# Nanobody variants against a Flavobacterium carboxypeptidase regulatory-like domain

The starting design was a nanobody (VHH) modelled against a carboxypeptidase regulatory-like domain-containing protein from Flavobacterium, which it met with both its framework and its CDR loops.

Target sequence: MKRLTGIIITALFISCDCYRVVTGITIAKETKAPIKDVLVYNKKDKEYTNVYTDSLGDFKLADINGGILRCPPMNIVIEAEGYVIKEDTIPAGSNKIIELEKIKTN

Starting nanobody: EVQLLESGGGEVQPGGSLRLSCAASGFTFSKSDMSWYRQAPGKQREWVSTITKGGGTYYAESVKGRFTISRDNAKNTLYLQMSSLRAEDTAVYYCATFLEYRYGDGDNVRVYWGQGTLVTVKP

This is the structural model for those sequences.
């Protein structure tokens, strides 16, 4: 009779801090034109994690975030005068097109 | 492979006209929005005009009324008719498109640029 002895495998815990980068391009939904000077910020950290888009509508947001195995997606808010405020979730390392709608005026 | 090739640039006097072309290949041209951008020496690249896949046309204020964007889906070609040219229109002109692709869990976008064609408006 052979006894099977269970082997306990101790998993190594890896430090969770990661450098998270999200990028995108803000454009007007109707015209497809880039929108310069759009405020883009991390919803959880507007004061320190924010940027304005350039003349091509490009933005890059980066922070240090906790995560296990990978950086979590960033929840961002996109604000520009005359446009409806938009929220989006961008996976770390992704580049997204962000279409903004103009606020209707009567 | 996505390719965009601009042509038709050159030297012109103020008030003159030029027609730019952009030959496109490697993607479904008729289903893509197409744009013109320009970059003057020492300046950032700026948007000039867009024609949507549905044929809507849009222009930067600085060129409205002087430039006309058009497309020929049968020839996979984008055009920019430039009229009443001014010194400030001197720039390298680029055609561009945004193409979507899926990677991982989400949609992504890539911008494709042509090599550019130089337009010089001389006094």
């Amino acid at each position: 009779m052979k006894r099977l002895t269970g082997i306990i495998i101790t998993a190594l815990f890896i430090s969770c801090d990661c450098y998270r980068v999200v990028t995108g391009i803000t454009i007007a939904k109707e015209t497809k034109a880039p929108i310069k000077d759009v405020l883009v910020y991390n919803k959880k950290d507007k004061e320190y994690t924010n940027v304005y888009t350039d003349s091509l509508g490009d933005f890059k947001l980066a922070d240090i975030n906790g995560g296990i195995l990978r950086c979590p997606p960033m929840n961002i808010v996109i604000e520009a005068e005359g446009y409806v405020i938009k929220e989006d979730t961008i996976p770390a390392g992704s580049n997204k097109i962000i279409e903004l709608e103009k606020i209707k005026t009567n | 492979e996505v390719q965009l090739l601009e042509s038709g640039g050159g030297e012109v006097q103020p008030g003159g006209s030029l027609r730019l072309s952009c030959a496109a290949s490697g993607f479904t041209f008729s289903k893509s929005d197409m744009s013109w951008y320009r970059q003057a020496p020492g300046k950032q690249r700026e948007w000039v005009s867009t024609i949507t896949k549905g044929g809507g046309t849009y222009y930067a204020e600085s060129v409205k009324g002087r430039f006309t964007i058009s497309r020929d889906n049968a020839k996979n070609t984008l055009y920019l008719q430039m009229s009443s040219l001014r010194a400030e229109d001197t720039a390298v002109y680029y055609c561009a498109t945004f193409l979507e692709y899926r990677y991982g869990d989400g949609d992504n976008v890539r911008v494709y640029w042509g090599q550019g064609t130089l337009v010089t408006v001389k006094p």

Numbering is sequential along each chain, with no antibody scheme. Framework residues Y37, Q44, R45 and W113 gathered around target loop residues S55 and L56, while framework W47 and CDR2 residues T50 and Y58 lined the target's E30–P34 loop. In CDR3, F98 lay against target strand residues I25 and I97, and N108 and V109 ran alongside the target's S94–I97 strand.

All structures and binding changes here were predicted by a model, and none was measured.

## 1. T50E and Y58S

Together, the CDR2 mutations T50E and Y58S sharply reduced predicted binding. T50 had rested against target K32, while Y58 had covered target E30 and T31 and hydrogen-bonded to the E30 backbone. The mutant could not be placed reliably, and the two effects could not be separated. The starting design remained the current lead.

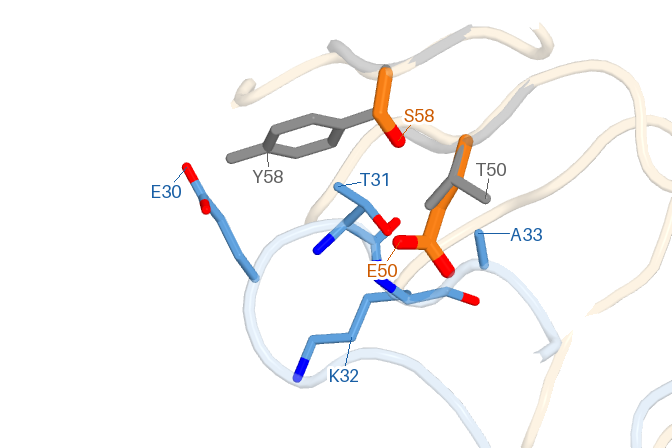
T50E and Y58S overlaid on the earlier pose, with old side chains in gray, new ones in orange and target E30, T31, K32 and A33 in blue. Only one of the repeated predictions is pictured each time, with dashes for its possible hydrogen bonds; the discussion ignores those that don't recur across predictions.

## 2. D107I

D107I, in CDR3, was predicted to be very damaging and was dropped. The aspartate had only grazed target N95 and K96, and no dependable pose emerged with isoleucine. Such light contacts did not explain so large a loss.

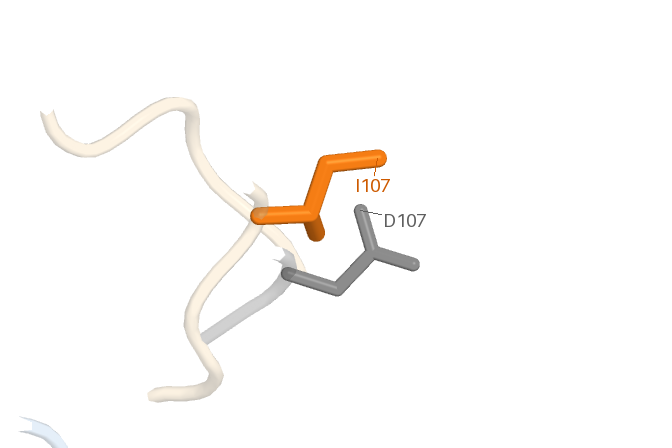
D107I, with no target residue near enough to be drawn.

## 3. D33E

With D33E in CDR1, predicted affinity decreased steeply. D33 had been just within reach of target K32, and the mutant's placement was uncertain. Glutamate keeps the charge but adds a methylene, so side-chain length may have mattered here. D33 was retained.

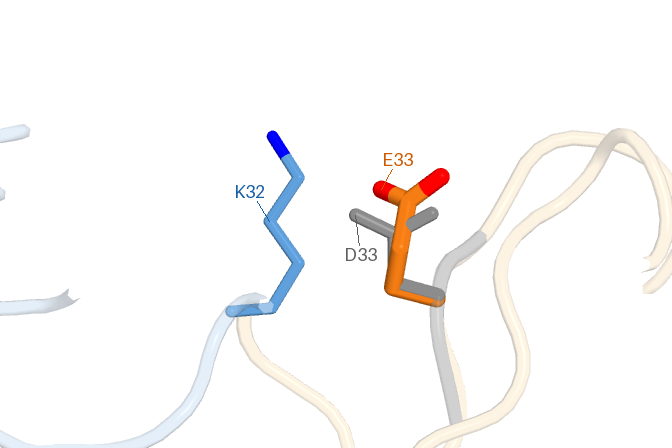
D33E overlaid on the earlier pose, beside target K32.

## 4. F98L

The CDR3 mutation F98L improved predicted binding, and this mutant became the current lead. Phenylalanine had contacted target I25 and I97, whereas leucine contacted only I97 in this model. A smaller, still hydrophobic side chain may have fitted more comfortably against this aliphatic patch.

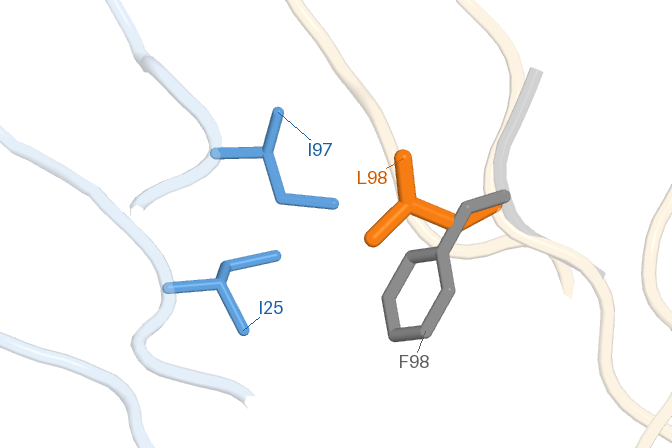
F98L with target I25 and I97.

## 5. Y58H

Y58H in CDR2 left predicted binding essentially unchanged and was not carried forward. In the current lead, tyrosine lay against target E30 and T31. Histidine kept both contacts and added a hydrogen bond to the E30 backbone, suggesting that another flat, polar ring could do the same job.

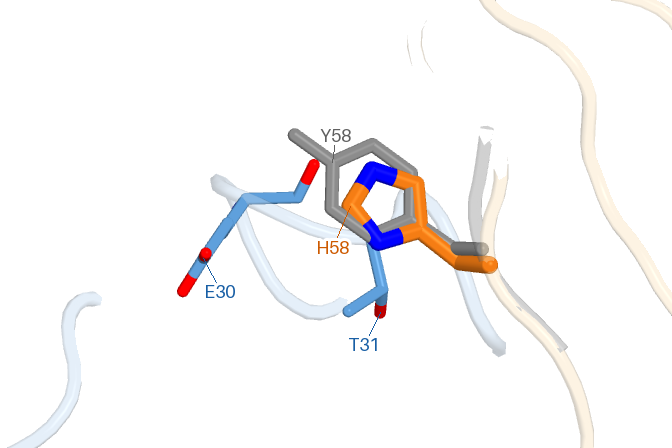
Y58H with target E30 and T31.

## 6. Y58D

The Y58D mutant came out far behind the current lead in the prediction. The ring that had covered target E30 and T31 was gone, and no reliable pose was found. Lost packing and a negative charge near E30 were both plausible causes.

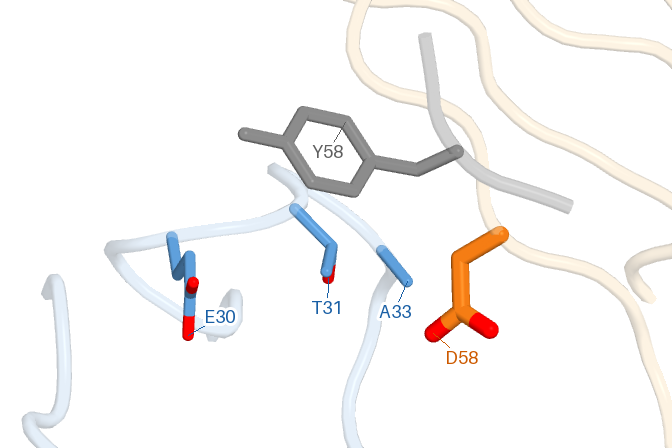
Y58D with target E30, T31 and A33.

## 7. D33F and Y58E

Combining D33F in CDR1 with Y58E in CDR2 greatly reduced predicted binding, and neither was kept. The pair removed an acid near target K32 and replaced the ring on target E30 and T31 with an acid. Either could have hurt, but the modelled complex was too uncertain to show new contacts.

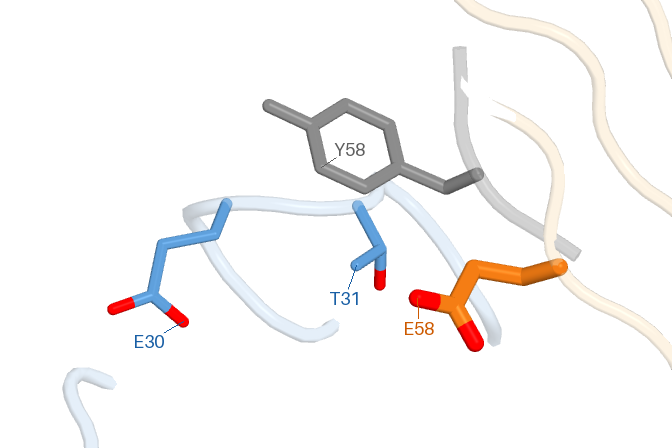
The Y58E mutation with target E30 and T31.

## 8. D33Y

The D33Y mutant was predicted to bind much more weakly than the current lead. Aspartate had lightly brushed target K32, while the tyrosine version had no trustworthy pose. As with glutamate, a larger side chain may have been hard to accommodate, and this one also gave up the complementary charge.

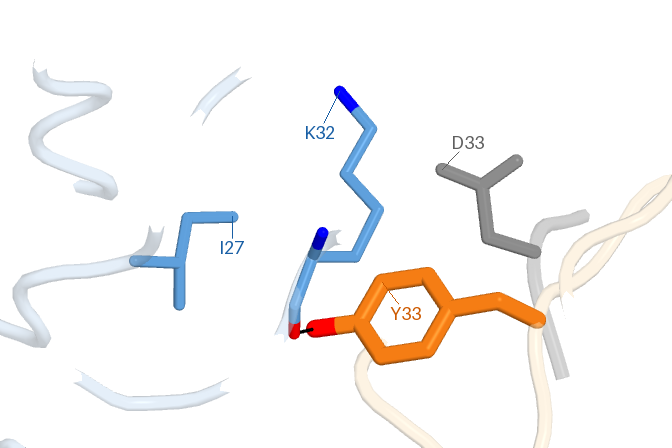
D33Y with target I27 and K32.

## 9. Y58M

Predicted affinity decreased greatly with Y58M, so tyrosine stayed. The mutant could not be positioned with confidence. Methionine is uncharged, so charge repulsion could not account for every loss at this position. A flexible chain was probably a poor substitute for a ring against target E30 and T31.

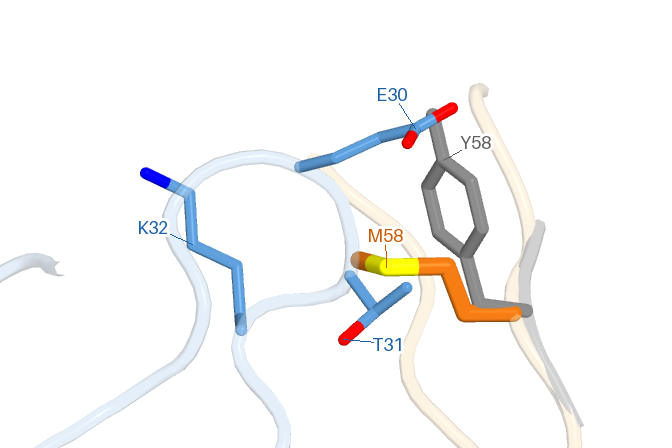
Y58M overlaid on the earlier pose, with target E30, T31 and K32.

## 10. K31E

K31E, in the nanobody's CDR1, was predicted to be tolerated, finishing about level with the current lead. Neither lysine nor glutamate made a lasting contact with the target, which probably explained why reversing the charge mattered so little. The mutation was not adopted.

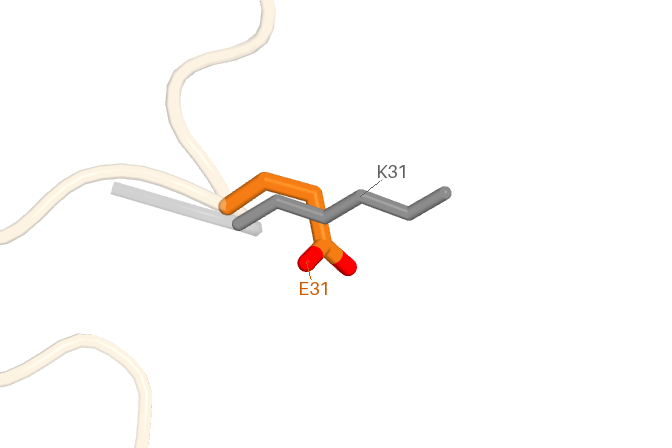
K31E, with no target residue within drawing distance.

## 11. V109A

V109A in CDR3 increased predicted affinity and joined F98L in the current lead. Valine had leaned on target N95, K96 and I97. Alanine kept the I97 contact and both hydrogen bonds from its backbone to N95, and nanobody E100 gained a contact with I97. The smaller side chain may have let CDR3 settle better along the target strand.

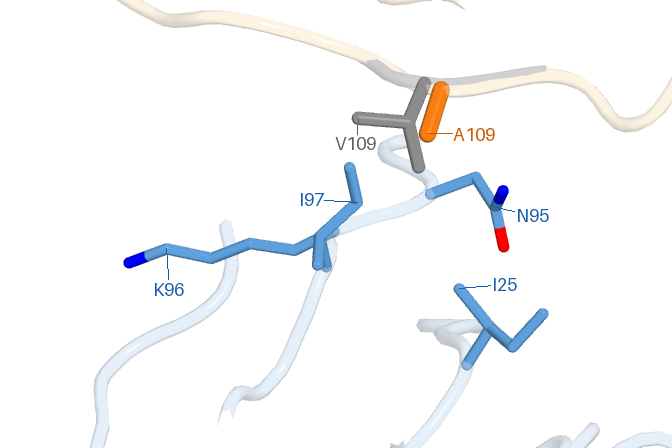
V109A with target I25, N95, K96 and I97.

## 12. L98N

The CDR3 mutant L98N came out behind in the prediction and was set aside. In the current lead, leucine reached target I25 and I97, but asparagine reached only I97. Elsewhere, nanobody D33 gained a salt bridge to target K32, and nanobody A109 and V111 met target K96 and I25, respectively. These additions apparently did not offset placing a polar amide on a hydrophobic patch.

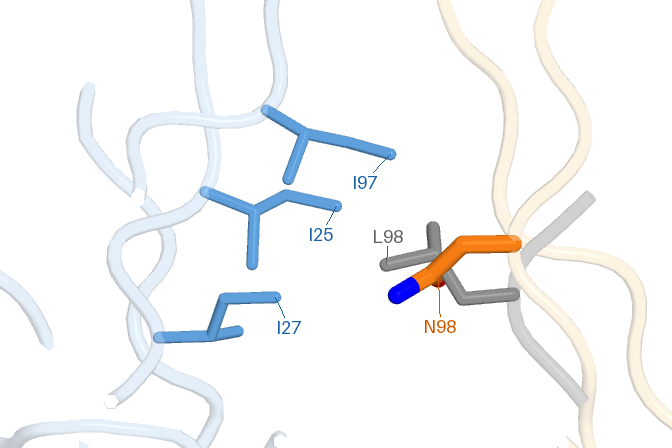
L98N with target I25, I27 and I97.

## 13. A109N

Predicted binding was strongly reduced by A109N in CDR3, so alanine stayed. Asparagine still touched target I97, and nanobody V111 picked up target I25, but both backbone hydrogen bonds to target N95 disappeared. The larger, polar side chain may have pulled the backbone out of alignment with the strand.

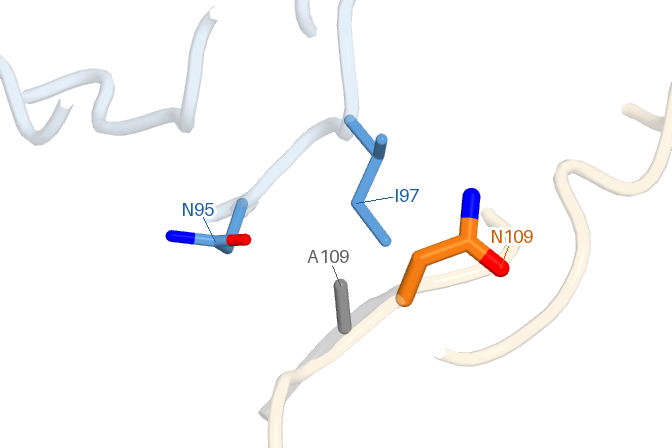
A109N with target N95 and I97.

## 14. Y58R and A109N

The pairing of Y58R with A109N was predicted to be highly damaging and was discarded. It altered both the ring on target E30 and T31 and the residue bonded to target N95, leaving no credible pose. A109N had already caused a large loss alone, so arginine's own effect could not be judged.

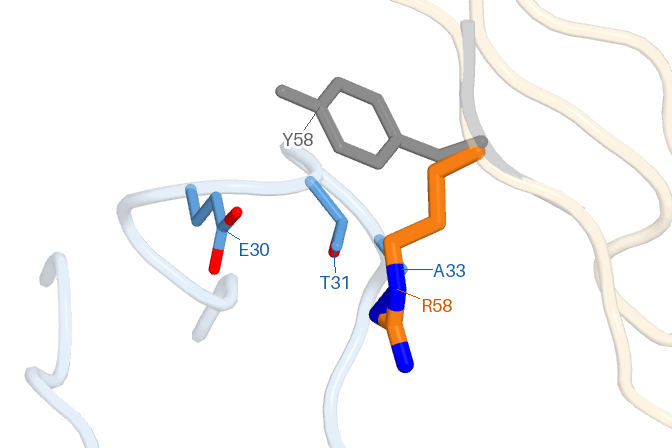
Y58R overlaid on the earlier pose, with target E30, T31 and A33.

## 15. G106Y and D107I

The CDR3 double mutant carrying G106Y and D107I was predicted to bind more tightly and became the current lead. G106 had made no stable contact, and D107 had only skimmed target N95. Y106 now brushed target A92 and S94, while I107 nestled against target P91 and K96 and hydrogen-bonded through its backbone to S94 and N95.

Nanobody N108 lost its own contacts with S94 and N95, suggesting that the loop had shifted to let I107 take over. Nanobody T50 also gained packing and a hydrogen bond with target T31, and L98 reached target I27.

D107I alone had been very damaging in the prediction for the starting design. The difference could have come from Y106, from the intervening F98L and V109A, or from both, so neither new mutation could be credited alone.

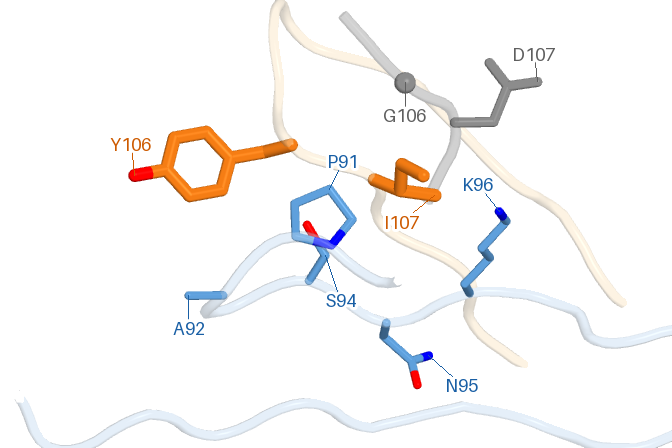
G106Y and D107I with target P91, A92, S94, N95 and K96.

## 16. Y58E and E100D

Y58E in CDR2 with E100D in CDR3 decreased predicted affinity by a wide margin, and both were rejected. E58 touched target T31 but no longer E30, consistent with repulsion between the acids. The shorter D100 stayed against target I97 but lost the hydrogen bond to its backbone. Nanobody T50 also lost its contacts with target T31 and K32. Each mutation's share of the loss was unknown.

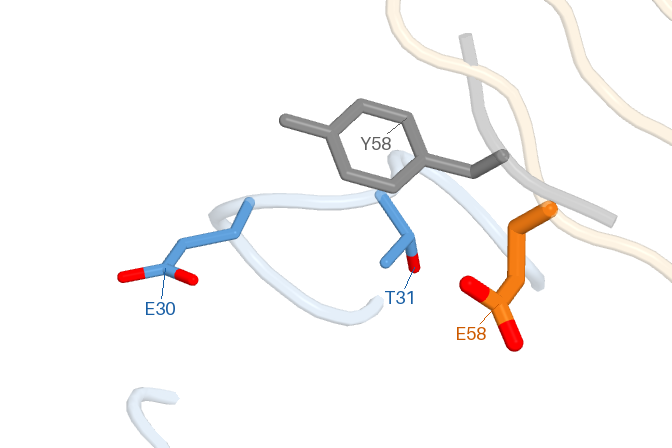
The Y58E mutation beside target E30 and T31.

## The final design and what the predictions favored

The best design carried F98L, G106Y, D107I and V109A, and came out far ahead of the start in the prediction, with a confidently modelled interface.

Final nanobody: EVQLLESGGGEVQPGGSLRLSCAASGFTFSKSDMSWYRQAPGKQREWVSTITKGGGTYYAESVKGRFTISRDNAKNTLYLQMSSLRAEDTAVYYCATLLEYRYGDYINARVYWGQGTLVTVKP

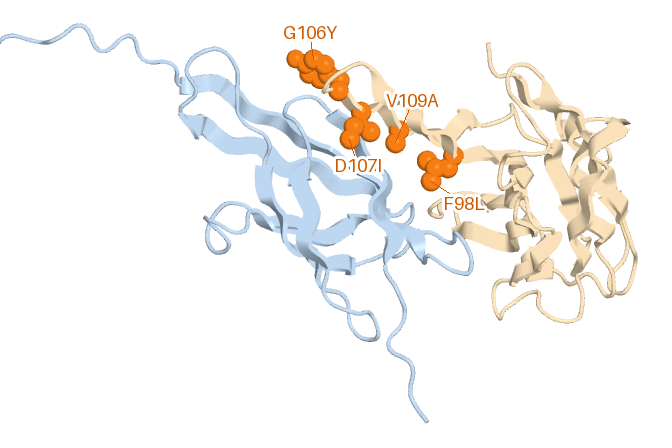
The whole final complex, with the target in pale blue, the nanobody in pale orange and side chains that differ from the start as orange spheres.

The predictions favored a CDR3 whose backbone paired with target N95, through binder positions 107 and 109. Alanine suited 109 better than valine and much better than asparagine. Isoleucine at 107 was favored only in the company of Y106, L98 and A109. At binder position 98, facing the target's isoleucines, a medium aliphatic side chain did better than an aromatic ring or an amide. Binder E100 hydrogen-bonded to the target I97 backbone and binder D105 formed a salt bridge with target R70, though neither was varied alone.

Along the target's E30–P34 loop, the predictions favored tyrosine or histidine at binder position 58 and a short acid, aspartate, at 33, which formed a salt bridge with target K32 in the final model. Binder T50 and W47 also lined this loop, while Y37, Q44, R45 and W113 covered target S55 and L56. The framework positions were never varied, so their preferences remained unknown.

The changes to avoid, by these predictions, were enlarging binder D33, removing the ring at 58, and placing asparagine at 98 or 109.